Q: The target is the DNA mismatch repair protein MutT from Bacillaceae.

Target sequence: MSNWKGAAAICINENNELLMVAQEKPNHPELWSVPSGGLEGGETFEECCVREVLEETGYEVEILGQVHEYDTVTYGVDVHIKYFAVQLVGGEKKLQDPDNLIVDVAWKPVAKMDDLFMLFEEERKILLRYIEDGVLKVN

Starting binder: MEDAKEIIERFKEEMEEIFKKAAEEFLAKGGSVSDFFKLADKRFDGYYSFIVLLRKIEKNGGEFDREEFEELQEHLDEVEEEAEEIVEEAQQ

A model of the two together, with the target as the first chain:
Amino acid sequence: MSNWKGAAAICINENNELLMVAQEKPNHPELWSVPSGGLEGGETFEECCVREVLEETGYEVEILGQVHEYDTVTYGVDVHIKYFAVQLVGGEKKLQDPDNLIVDVAWKPVAKMDDLFMLFEEERKILLRYIEDGVLKVN
Amino acid sequence: MEDAKEIIERFKEEMEEIFKKAAEEFLAKGGSVSDFFKLADKRFDGYYSFIVLLRKIEKNGGEFDREEFEELQEHLDEVEEEAEEIVEEAQQ
Repeated sequence: MSNWKGAAAICINENNELLMVAQEKPNHPELWSVPSGGLEGGETFEECCVREVLEETGYEVEILGQVHEYDTVTYGVDVHIKYFAVQLVGGEKKLQDPDNLIVDVAWKPVAKMDDLFMLFEEERKILLRYIEDGVLKVN
Repeated sequence: MEDAKEIIERFKEEMEEIFKKAAEEFLAKGGSVSDFFKLADKRFDGYYSFIVLLRKIEKNGGEFDREEFEELQEHLDEVEEEAEEIVEEAQQ
């Protein structure tokens, strides 16, 4: 049985803002997450991470290192996901999600993470932990 | 009579059962995990509405009225219908 395998990117800019994407439904404000998606075509988790950032946001990034991974169940499916710290190296904001799920791309102040409506609440804990560790040391 | 917290937990469990059943059926029909995940992300509008309402209730101390209860049930019913549609698309 195949698990869904995915990669997610944590990109913090010089203004202490996190790169995030949003899904929107007609009767509610956006739900936010970091750029992420599933492995395709035999790619590595790192290759997936870079590709998903480009596809969902238009930005080009390079991998700094893996900061977290876990197994969970999403939509009734076993999921294995890795989180990478990444560095912005190029590109420009471009809303071009091939699956038409992403309605916004924005840099969100890390200081206001508690106020965001998150698509996945477990992701909030991961992001806050990384932000806290990133101030003191890189893991 | 169940208290509000027990009722909310039952709604969450029913939602998880719908997802699990749909995923199992989709895979049993030869669909891929990747395809199921993409369809679920795109098609579960009821789930989106459900989690939004659920978080509003939890933010308000877990209290809800009859209208909110009925809305939770309506969203759960919508997800069940959406799941059936996704399962029908297996191998397309």

A: All structures and binding effects here are computed predictions, not measurements.

Q: What does Y48Q do in the binder's third helix?

A: Predicted affinity falls. Tyrosine hydrogen-bonds to the target's backbone at Q23, K25 and P29 and lies against its E24, K25, H28 and L31. Glutamine gives no reliable bound model, perhaps because it lacks the ring's reach and surface.

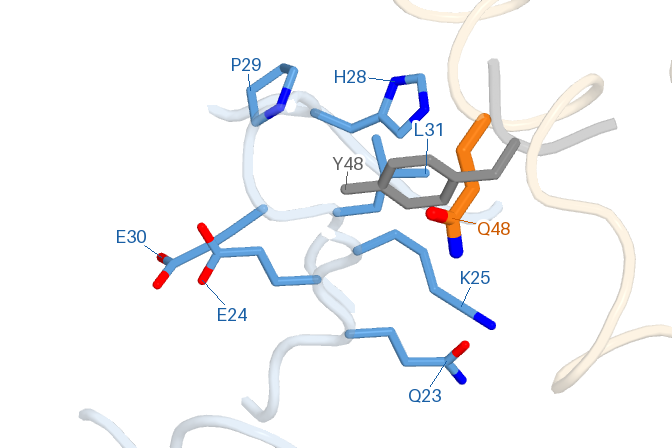
Y48Q near target Q23, K25, H28 and L31, with the old side chain gray, the new one orange and target residues blue. In every panel, a dashed line is a polar contact in that particular model; the discussion ignores those that don't recur across predictions.

Q: And K59F, farther along that helix?

A: Predicted affinity rises, making this variant the baseline. Lysine only grazes target F117, and phenylalanine finds no consistent partner in this model. Binder F37 gains contact with target V77, but the cause of the improvement is unclear.

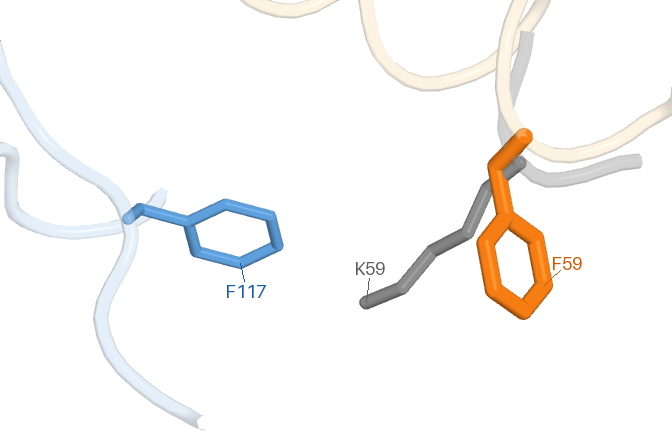
K59F beside target F117.

Q: What about D41R in helix 2?

A: It lowers predicted affinity. Aspartate hydrogen-bonds to target Y75, whereas the longer, oppositely charged arginine leaves the binder's placement uncertain.

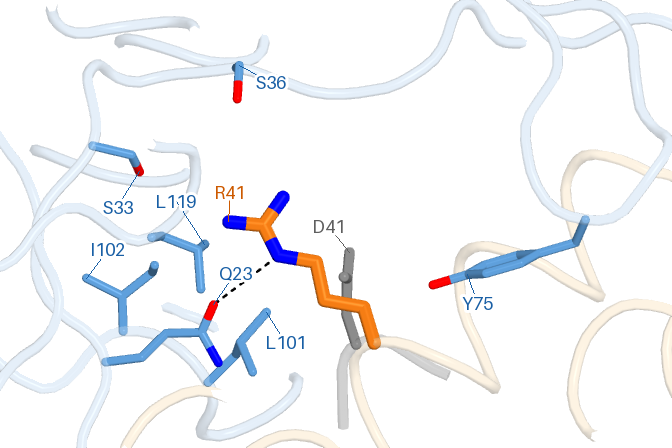
D41R with target Q23, Y75 and L101.

Q: How does D41G compare with the baseline?

A: Predicted affinity falls here too. Glycine loses the bond to target Y75 and only brushes the target's Q23, K25, Y75 and L101. Removing the side chain may also loosen the helix.

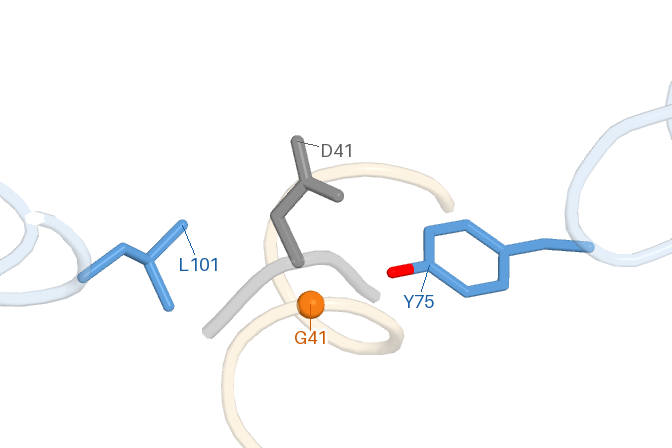
D41G near target Y75 and L101.

Q: What happens with F36I, also in helix 2?

A: Predicted affinity falls sharply. Phenylalanine rests against target Y75 and V77, and isoleucine yields no dependable complex. Both are hydrophobic, so the ring's size and flat shape probably matter.

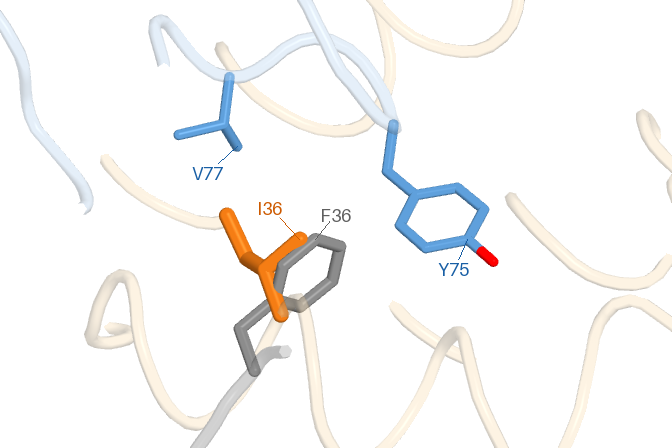
F36I with target Y75 and V77.

Q: And F19M in helix 1?

A: The variant's predicted affinity falls. Methionine still touches target Y75, and binder K20 now does too. However, binder A40 loses its contact with that tyrosine, D41 its hydrogen bond to it, and F36 its contact with target V77. Helix 2 seems to sit less well.

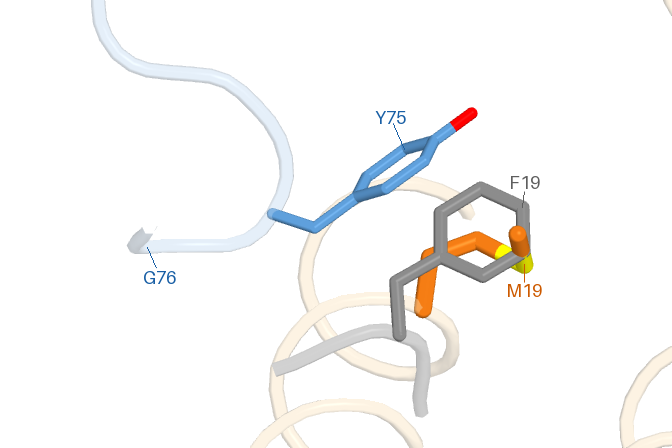
F19M beside target Y75 and G76.

Q: What comes of combining F19L/E24P/F36Y?

A: There is a steep fall in predicted affinity. Beforehand, binder F19 touches target Y75, binder E24 touches target M1, and binder F36 touches target Y75 and V77. Afterward, no bound arrangement is trustworthy. Proline could disrupt helix 1, but no single mutation can be blamed.

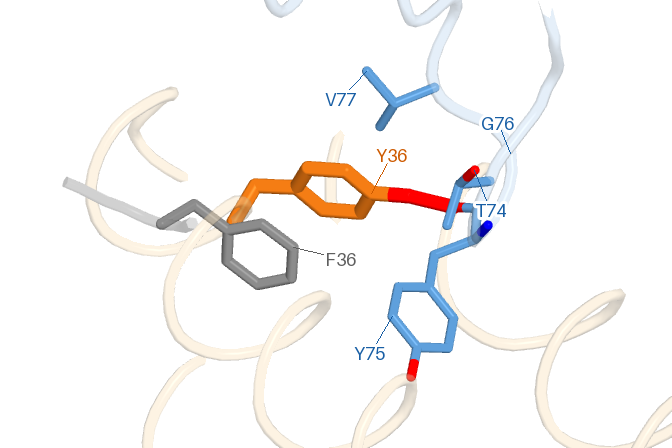
F36Y, from the combined variant, near target Y75 and V77.

Q: How about E24D/V52A/N60R?

A: Predicted affinity rises, and the baseline takes on all three. In helix 1, binder D24 gives up the contact with target M1. In helix 3, A52 touches target H28 as well as P29, which valine already reached, while position 60 has no lasting partner before or after. Binder Y48 gains a hydrogen bond to the backbone of target E24, although binder E58 comes near the like-charged target E121. This variant alone cannot apportion the credit.

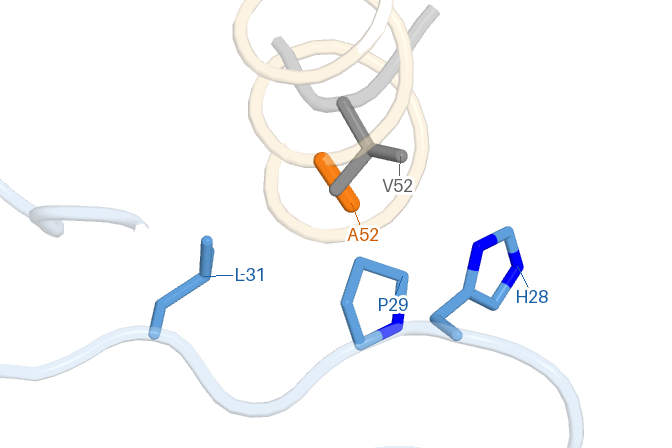
V52A with target H28, P29 and L31.

Q: What does K20Y do in helix 1?

A: Predicted affinity falls a long way. Lysine just skims target G76, while tyrosine presses against both G76 and V73. Binder D45 loses its salt bridge to target K25, and binder Y48 lets go of target Q23, bonding to target Y75 instead. The added bulk may shift the binder, costing more than the new contacts return.

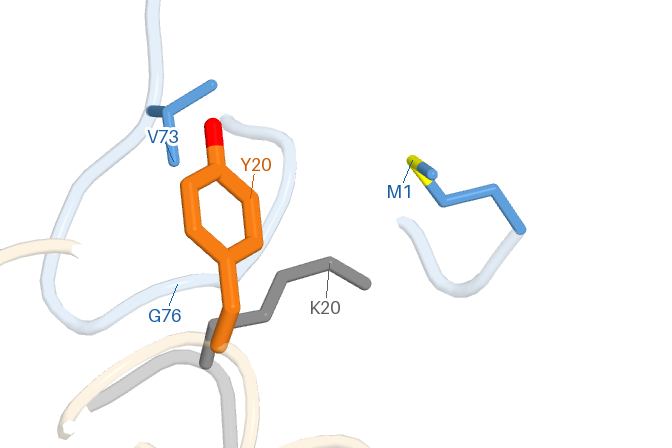
K20Y near target V73 and G76.

Q: And F19Q next door?

A: This raises predicted affinity and is carried forward. Glutamine lies against target Y75, as phenylalanine did. Methionine also kept that contact and fared worse on an earlier baseline, so the contact doesn't explain the gain. A polar side chain may simply suit this spot.

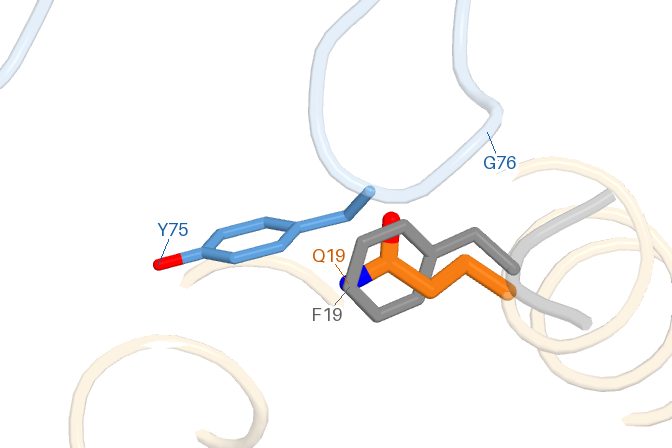
F19Q beside target Y75 and G76.

Q: What about F44L, in the loop between helices 2 and 3?

A: The fall in predicted affinity is large, even though leucine, like phenylalanine, touches target Y75. The contacts don't account for it, but an aromatic ring may fit against the tyrosine more closely or support the binder's loop better.

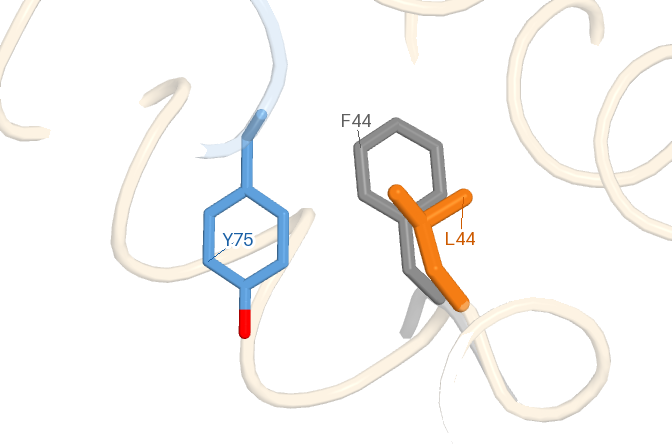
F44L next to target Y75.

Q: How does D41R fare on the current baseline?

A: Again, predicted affinity falls. Arginine keeps the contact with target L101 and trades the hydrogen bond to target Y75 for a salt bridge with target E56. The binder's K20, A23 and V33 gain contacts, but its F36 loses target V77, its Y47 loses target Y75, and its Y48 loses the backbone bond to target P29. The salt bridge apparently cannot offset this rearrangement.

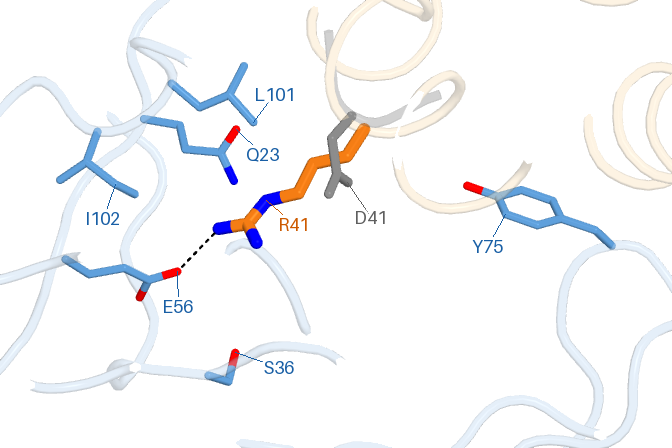
D41R with target E56, Y75 and L101.

Q: And K56M in helix 3?

A: Predicted affinity is essentially unchanged, so the baseline keeps lysine. Both side chains touch target F117. Methionine also reaches target P29, while binder V33 loses target S2. The positive charge seems dispensable here.

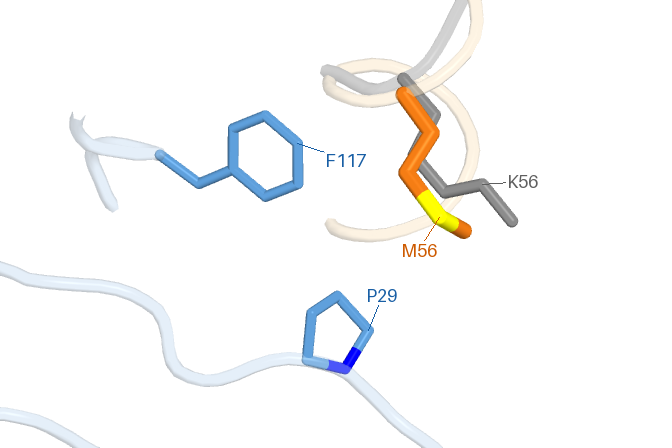
K56M near target P29 and F117.

Q: What if A52V restores the original valine?

A: Predicted affinity falls. Alanine nestles against target P29 and L31, whereas valine only grazes L31. Binder Y48 loses target Q23 and E24 and picks up target L119. A small side chain probably lets helix 3 sit closer, which suggests V52A contributed to the earlier combined gain.

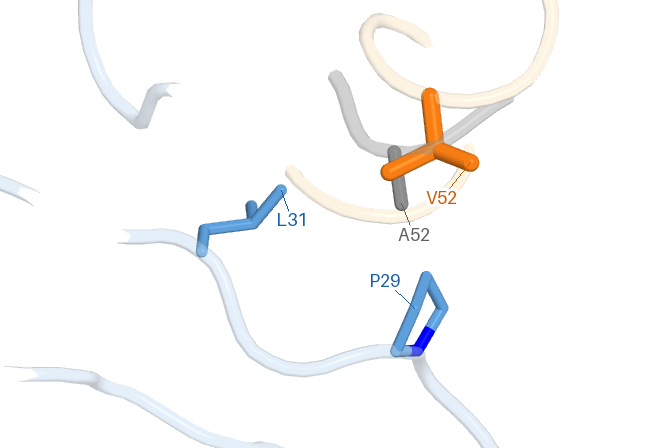
A52V with target P29 and L31.

Q: What does Y48Q do on this baseline?

A: It brings a large fall in predicted affinity. Tyrosine here bonds to the target's backbone at Q23, P29 and L31 and lies along that stretch, while glutamine retains only a contact with target K25. Binder K42 also loses its salt bridge to target D99, and binder I51 loses target L31. The tyrosine appears to anchor its surroundings.

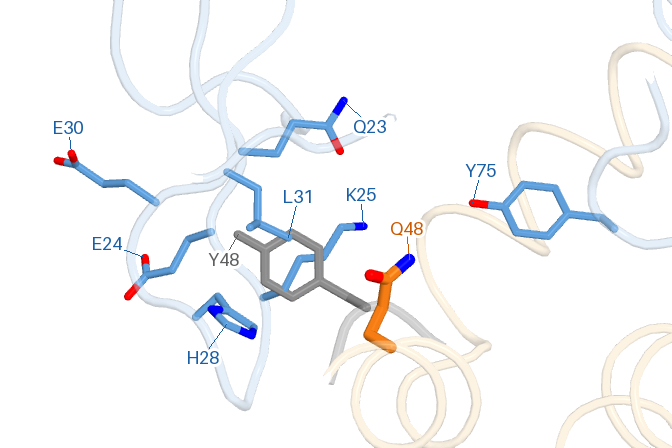
Y48Q among target Q23, E24, K25, H28 and L31.

Q: And K42R/Y48F/F59T together?

A: Predicted affinity falls for the combination. In helix 2, R42 replaces the salt bridge to target D99 with a bond to its backbone and touches target L101. Lacking the hydroxyl, binder F48 makes no backbone bonds and rests on target K25 and Y75. Threonine loses the contact that binder F59 makes with target F117 in this baseline. The salt bridge from binder D45 to target K25 also disappears. The missing hydroxyl is a plausible cause, but it isn't isolated.

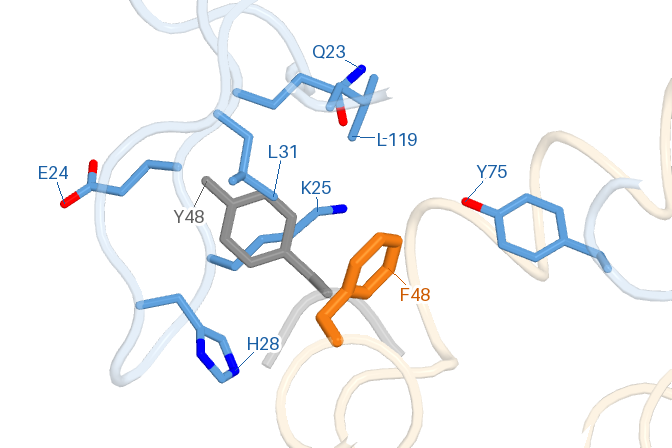
Y48F, from the combined variant, near target Q23, K25, L31 and Y75.

Q: What about D41E?

A: Predicted affinity holds about level, and aspartate stays. Glutamate touches target Y75 and L101 without the hydrogen bond to Y75, and binder K42 loses its packing against target D99. Since arginine and glycine both fare worse, an acidic side chain may matter more than that particular bond.

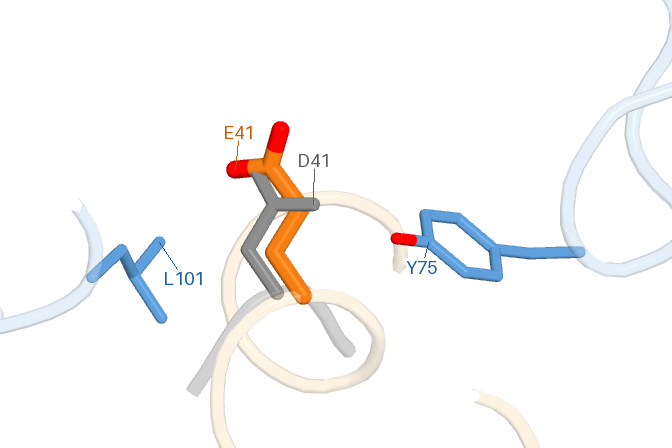
D41E beside target Y75 and L101.

Q: Which design is best overall?

A: The baseline carrying F19Q/E24D/V52A/K59F/N60R. Its predicted affinity is far above that of the starting design, and its interface is modeled with confidence.

Final binder: MEDAKEIIERFKEEMEEIQKKAADEFLAKGGSVSDFFKLADKRFDGYYSFIALLRKIEFRGGEFDREEFEELQEHLDEVEEEAEEIVEEAQQ

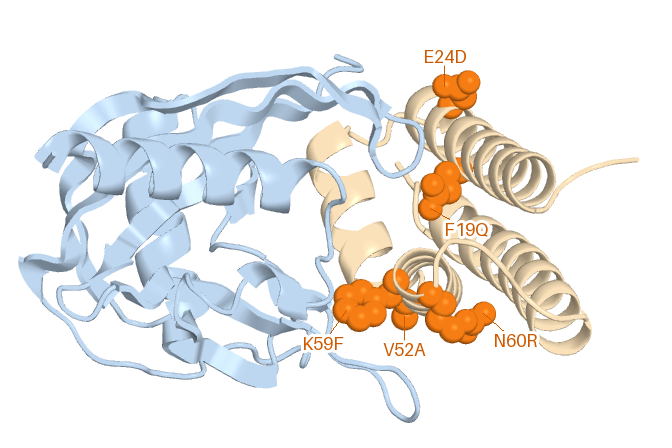
The final complex, with the target pale blue, the binder pale orange and side chains that differ from the start as orange spheres.

Q: What does this target want from a binder?

A: The predictions favor enclosing target Y75, in a loop, with the binder's aromatic F36, F37, F44 and Y47, alongside its small A40. Glutamine is preferred at binder position 19, and an acid at 41. Binder V33 and F37 extend the hydrophobic surface to target W4.

Along the target's Q23 to L31 stretch, the models favor tyrosine at binder position 48, whose ring packs while its hydroxyl can reach the backbone, and a small residue at 52. Salt bridges join binder K42 to target D99 and binder D45 to target K25, while binder R55 bonds to the backbone of target M118 and L119, though none of these is tested alone. Phenylalanine is favored over lysine at binder position 59, near target F117, and 56 accepts lysine or methionine.

The binder changes to avoid, by these predictions, are aliphatic replacements for the rings at 36 and 44, glutamine at 48, arginine or glycine at 41, methionine at 19, and added bulk at 20 or 52. A new contact seldom helps in these models when it displaces established ones.